Reading the interface of a minibinder with a plant DM2 domain

The surface this binder covers, on a DM2 domain-containing protein from asterids, is mostly helical. Leucines, a phenylalanine and a tryptophan form a hydrophobic patch with lysines around its rim. The 82-residue binder lays its fourth helix across the patch, with support from its third and first helices.

Target sequence: MLPQRMKKVMTDNPKTLANLIDLVNLPSTLREFMGQSQTSRLGCFKRVWSYIKENNLQDPNNKNLVNCDEKLKSILLGKTRVELTELPTLIKLHFPKQPR

Starting binder: SSREELIEAIRAILEVLTRVRQAKSEEEAERVVEEVMRKYEGEVSEEARELLREILEDPEFVEIFFSDYEDELKELLRELLQ

This is the structural model for those sequences.
Amino acid sequence: MLPQRMKKVMTDNPKTLANLIDLVNLPSTLREFMGQSQTSRLGCFKRVWSYIKENNLQDPNNKNLVNCDEKLKSILLGKTRVELTELPTLIKLHFPKQPR
Amino acid sequence: SSREELIEAIRAILEVLTRVRQAKSEEEAERVVEEVMRKYEGEVSEEARELLREILEDPEFVEIFFSDYEDELKELLRELLQ
Repeated sequence: MLPQRMKKVMTDNPKTLANLIDLVNLPSTLREFMGQSQTSRLGCFKRVWSYIKENNLQDPNNKNLVNCDEKLKSILLGKTRVELTELPTLIKLHFPKQPR
Repeated sequence: SSREELIEAIRAILEVLTRVRQAKSEEEAERVVEEVMRKYEGEVSEEARELLREILEDPEFVEIFFSDYEDELKELLRELLQ
């Protein structure tokens, strides 16, 4: 989590980085996956990334593809396979859109 | 100050993004991250350094999750430098 002073500067000029680190309440499906009631977008990206690596979910013949298990499918629109480049978009769907 | 620390953090993220895209091996990408972390560690507080480490520790993570943010980070940096 960013220091309190950096958080203050960022909220005076709201931008993408602030949106990454602010803690937000999680919807129920993401909450169950995360085991927490709140996380940041960055925290969620990191947790999903770690989950994929820890469970060896990348396709052994194509490292750009993820073969989702049941838990990961529950937060990725039920998709059984996704490209790595789809992950940020699919995860962001759980978070409210921040005004610019 | 917090503003100056934010400026340096954004510069570090953008440098990793740029150089990791150009890296020709996983080993080169990891070296880029180590170099950038060393370069910016003295420019920021311990708290900012911990955040940068969390973001930048894995070059593949940076490339996948921060590529879409590049233009927005550049714009934020420009605004902060005014």

All structures and binding changes here are a computational model's predictions, not observations. Every mutation is in the binder, and each trial is built on and compared with the reference, the best design so far.

The first trial pairs R3F with D58E and is predicted to weaken binding sharply. Binder R3, in helix 1, has no stable target contact, while D58, in the loop before helix 4, hydrogen-bonds to target W49. Glutamate keeps the charge but adds a carbon, which may misplace the carboxylate. The variant cannot be placed reliably on the target, however, and either mutation could be responsible.

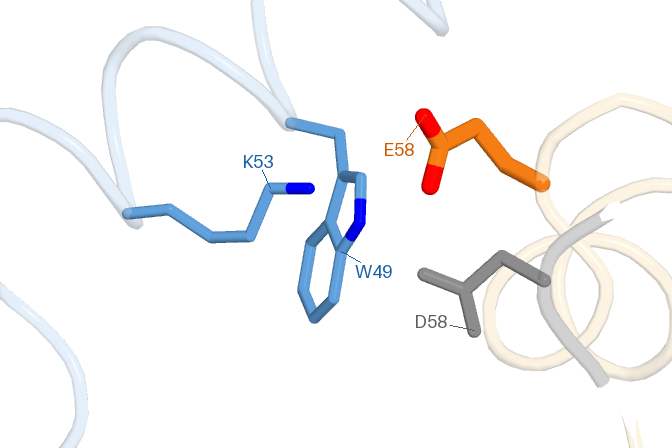
D58E beside target W49 and K53, with the old side chain in gray, the new one in orange and target residues in blue. These views use one predicted model apiece and draw its polar contacts as dashes; the description keeps to bonds found in a majority of the models.

E60P and F61V, both early in helix 4, are predicted to diminish binding. Binder F61 lies against target L42, F45, K46 and W49, whereas valine reaches only F45 and K46. Proline at 60 still touches target W49 but cannot keep the glutamate's salt bridge to K53. The binder shifts, and its F65 and F66 also lose some partners. Both the missing ring and the missing charge plausibly contribute.

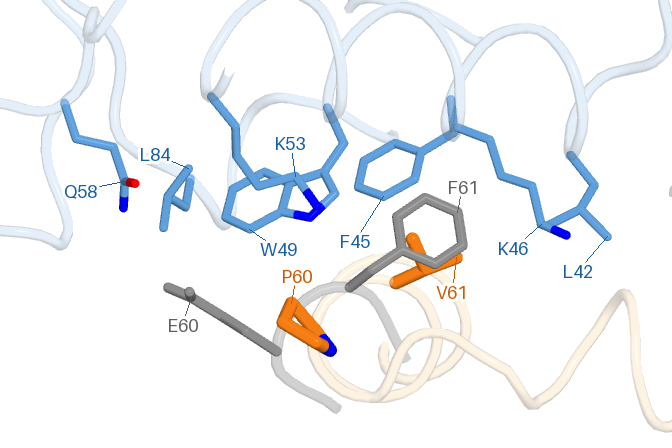
F61V and E60P with target L42, F45, K46, W49, K53, Q58 and L84.

E47R, in helix 3, is predicted to weaken binding. The glutamate rests on target P3, while arginine finds no lasting partner. A positive charge may be unwelcome near the target's basic N-terminal stretch, though the only visible loss is that contact.

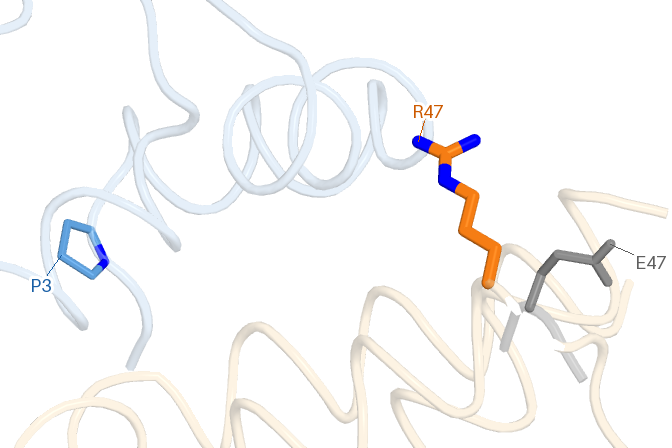
E47R next to target P3.

A turn along helix 3, L51A is also predicted to diminish binding. Leucine contacts target L2; alanine only grazes target L17 as the binder moves. The larger hydrophobic side chain probably helps seat this helix.

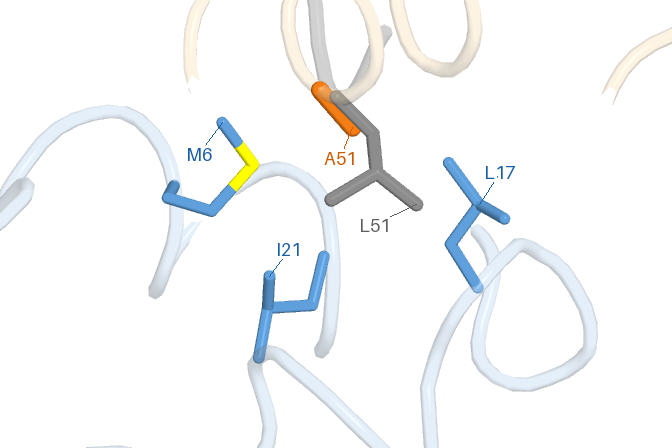
L51A with target M6, L17 and I21, the old binder superposed on the new pose.

Combining I64T and E75R in helix 4 is predicted to weaken binding greatly. Binder I64 touches target W49, L84 and P88, and threonine keeps the first two in a shifted pose. Neither residue at 75 holds a target contact. These modest changes do not explain so large a drop, or say which mutation causes it.

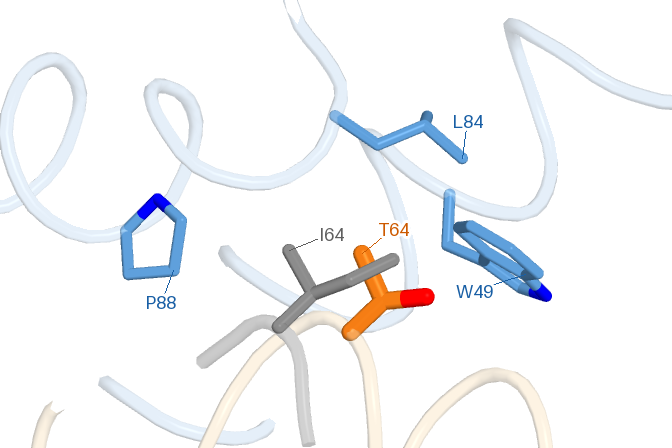
I64T among target W49, L84 and P88.

S2Q with I64M is predicted to diminish binding severely. Binder S2, at the start of helix 1, only brushes target V9. At 64, a flexible methionine may fit against target W49, L84 and P88 less well than branched isoleucine, but no dependable pose emerges to test that idea.

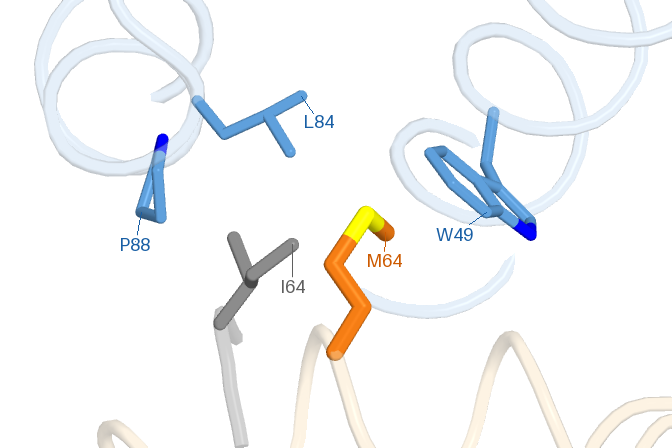
I64M with target W49, L84 and P88.

On its own, D58H is predicted to weaken binding drastically. The loop aspartate that hydrogen-bonds to target W49 becomes a bulkier, mostly neutral ring, and the binder has no well-defined placement. This single mutation suggests that a small acidic side chain matters here. The starting design is still the reference.

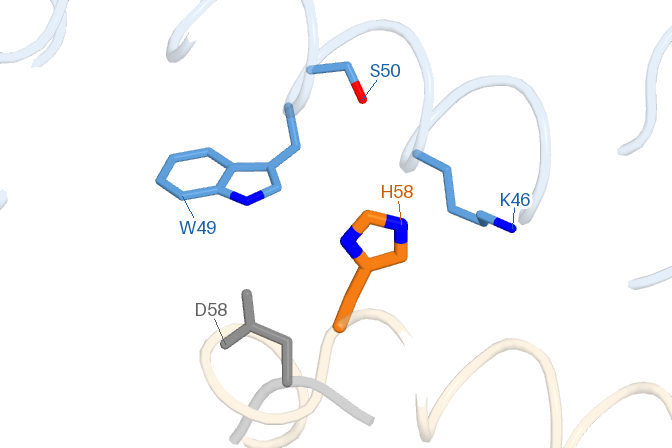
D58H near target K46, W49 and S50.

A9V and D68H together are predicted to boost binding. Neither original residue engages the target consistently. Valine, in helix 1, now just reaches target M6, while histidine, in helix 4, lies against target P88 and K92 and hydrogen-bonds to the lysine. A ring offering both a flat face and a polar nitrogen suits that rim, making histidine the likelier contributor, although it is not tested alone. Both mutations enter the reference.

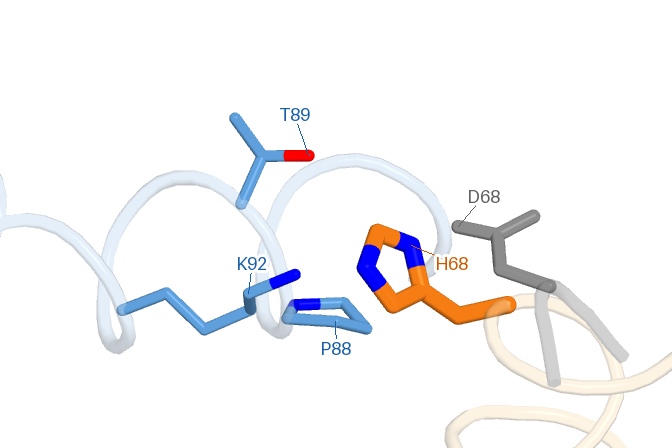
D68H with target P88, T89 and K92.

Y69F, in helix 4, is predicted to diminish binding. The tyrosine contacts target T16, L20 and F45; phenylalanine keeps L20 and F45 but trades T16 for K92. The hydroxyl may suit this partly polar edge, but no hydrogen bond is seen to break, and the contacts leave the cause uncertain.

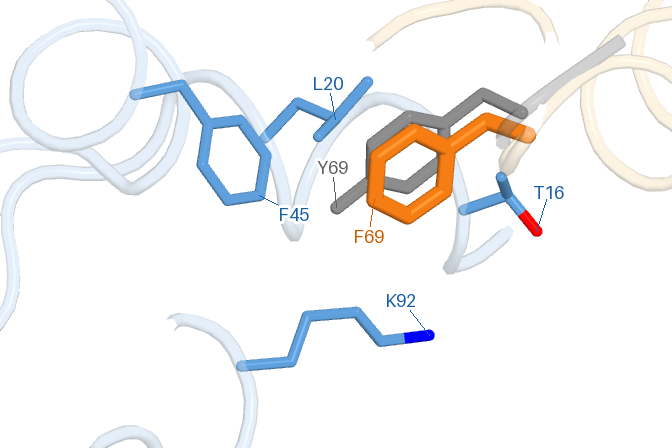
Y69F among target T16, L20, F45 and K92.

The pair L6A and F66H is predicted to weaken binding heavily. In the reference, binder L6 in helix 1 sits on target L17, and F66 in helix 4 covers target L20 and L42. One mutation shrinks a hydrophobic side chain and the other puts a polar ring against leucines. Either could explain why the binder no longer settles into a credible pose.

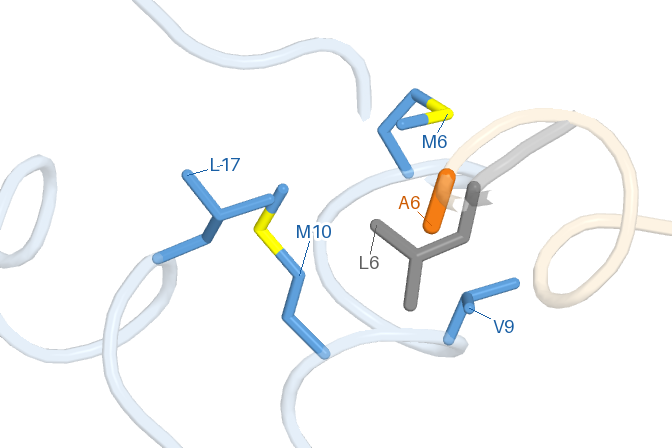
L6A with target M6, V9, M10 and L17, the variant superposed on the earlier design's pose.

L51H with E57G, both in helix 3, is predicted to diminish binding greatly. Binder L51 by now lightly touches target M6 and M10, while histidine meets target T16 in a displaced pose. Glycine removes the salt bridge from binder E57 to target K46 and may loosen the helix end. Binder H68 also loses its hydrogen bond to target K92, so the disturbance spreads well beyond the mutated sites.

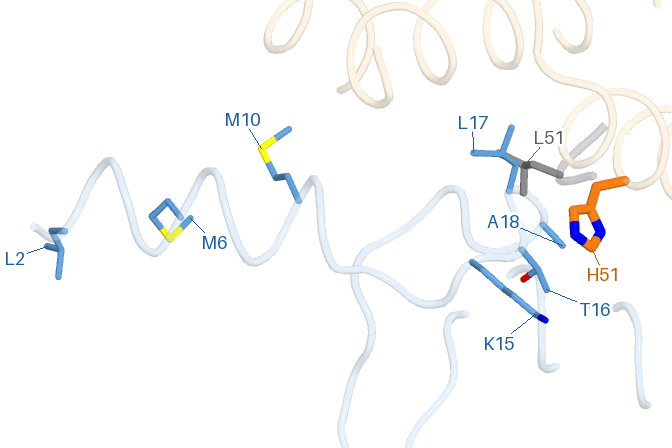
L51H with target L2, M6, M10, K15, T16, L17 and A18.

S2M plus F66Y is predicted to weaken binding steeply. Binder S2 rests on target V9 in this reference, and F66 on target L20 and L42; the variant yields no trustworthy complex. A hydroxyl pushed against leucines could be costly, echoing the histidine tried at 66. But both changes at position 2 also accompany large losses, so the blame stays unassigned.

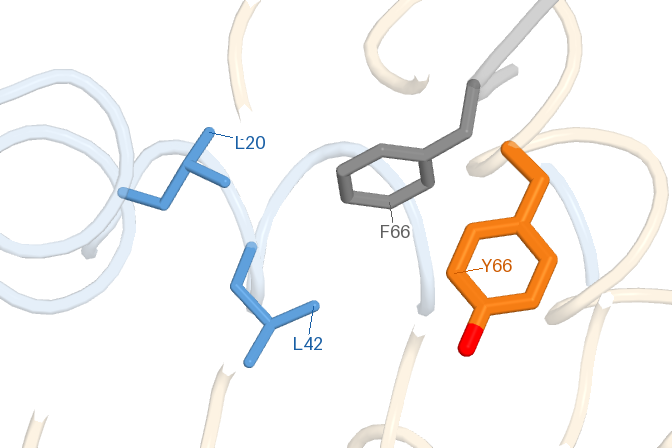
F66Y against target L20 and L42.

L76Q, late in helix 4, is predicted to strengthen binding. Leucine has no regular target partner, whereas glutamine lies along target K15 and hydrogen-bonds to the backbone of target L17. Binder L73 also picks up target T16. The amide apparently satisfies an exposed backbone group, which leucine cannot do. Q76 joins the reference.

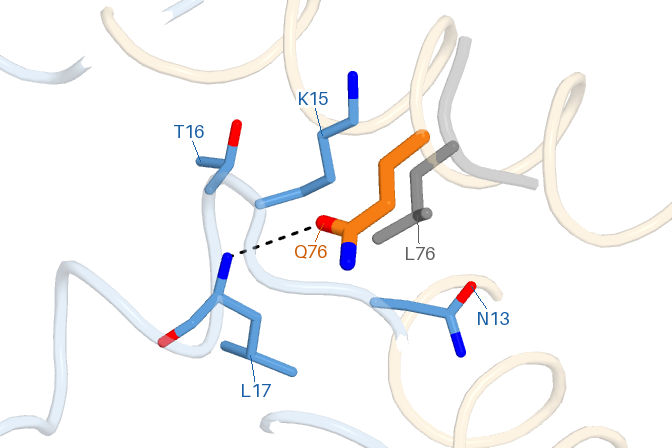
L76Q with target N13, K15, T16 and L17.

V9K combined with D58E is predicted to diminish binding sharply. Binder V9 skims target L17, and D58 now has a salt bridge to target K53 as well as its bond to W49. Again no reliable pose forms. Lysine beside a leucine may hurt, but every replacement of D58 has gone this way, which points toward a need for aspartate's short reach.

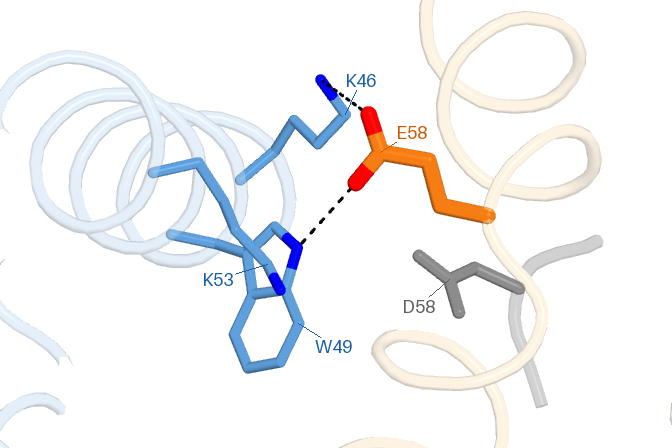
D58E with target K46, W49 and K53.

S45F and Q76W are predicted to weaken binding by a wide margin. Binder position 45, in a loop, stays clear of the target with either side chain. Tryptophan at 76 contacts target N13, T16 and L17 but gives up the backbone hydrogen bond, and binder Y69 loses target T16. Bulk seems a poor substitute for that bond, although the phenylalanine could separately disturb the binder's loop.

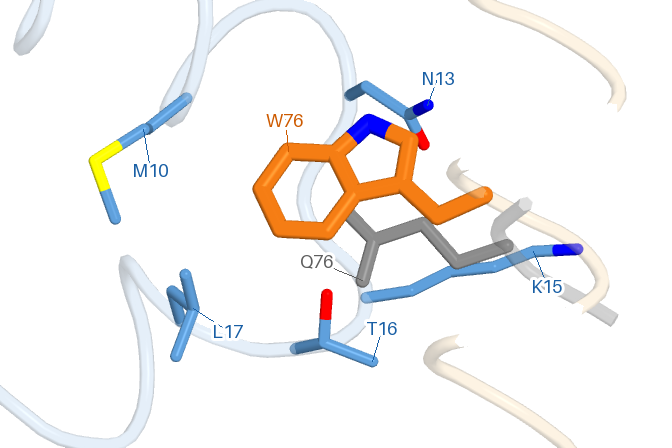
Q76W with target M10, N13, K15, T16 and L17.

E54F with E79F is predicted to boost binding. In helix 3, F54 retains the glutamate's contact and backbone hydrogen bond with target K46 and adds target L42. Near the end of helix 4, F79 exchanges a salt bridge to target K15 for packing against target D12, N13 and P14. Binder Q76 gains a hydrogen bond to the target's P14 backbone, and F65 reaches target I91. The rings probably bury more surface at the edges, though their shares cannot be separated. Both are carried forward.

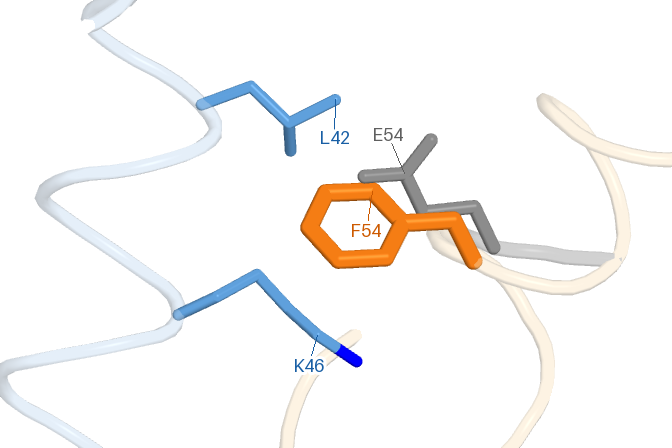
E54F beside target L42 and K46.

I64T, this time with E75A, is predicted to leave binding about the same. Threonine preserves both of the isoleucine's current partners, target W49 and L84. Alanine drops the salt bridge that binder E75 now makes with target R100 and only nears target P14. Threonine is thus tolerable here, so the earlier loss may reflect E75R or the different reference. Neither mutation is kept.

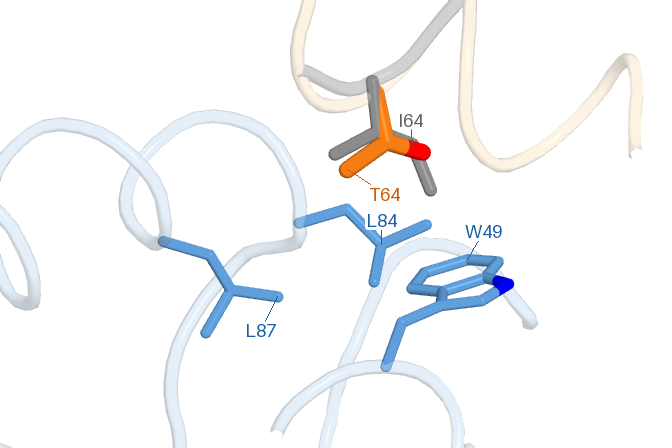
I64T with target W49, L84 and L87.

For V9T in helix 1, predicted binding is essentially unchanged. Valine and threonine both contact target L17, and their similar branched shape seems sufficient. The reference keeps valine.

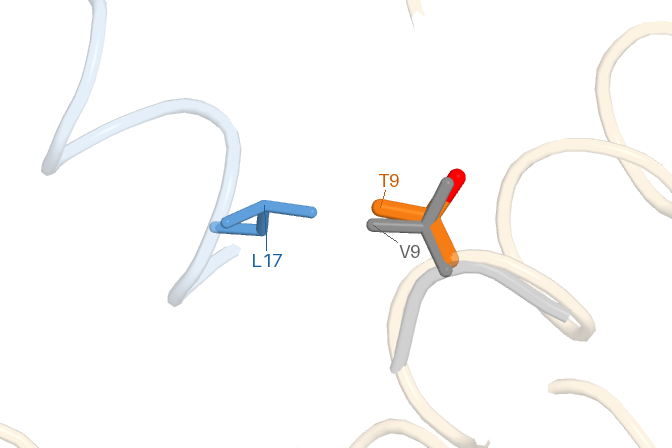
V9T next to target L17.

The best design overall carries A9V, E54F, D68H, L76Q and E79F. It is predicted to bind far more strongly than the starting design, with a confidently modelled interface.

Final binder: SSREELIEVIRAILEVLTRVRQAKSEEEAERVVEEVMRKYEGEVSEEARELLRFILEDPEFVEIFFSHYEDELKEQLRFLLQ

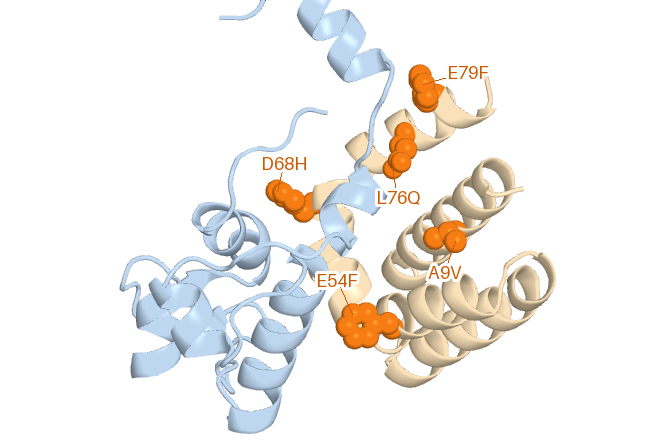
The final complex, with the target in pale blue, the binder in pale orange and side chains that differ from the start as orange spheres.

The predictions favor a hydrophobic, largely aromatic center, with binder F61, F65 and F66 covering target L20, L42, F45 and W49, and tyrosine beside them at 69. Binder L6, L51 and I55 supply aliphatic support, while positions 9 and 64 accept either a branched hydrophobic residue or threonine. On the target's K46, W49 and K53 side, the favored binder residues are acidic: E57, E60 and especially aspartate at 58.

At the margins, the models prefer glutamine at binder 76 for the target backbone from P14 to L17, histidine at 68 for target P88 and K92, and phenylalanines at 54 and 79, with the last three supported only by paired mutations. They argue against replacing D58, shrinking L51, putting arginine at 47 or removing the hydroxyl at 69. Less certainly, they also disfavor a small residue at binder 61, polar rings at 66 and a bulky aromatic at 76.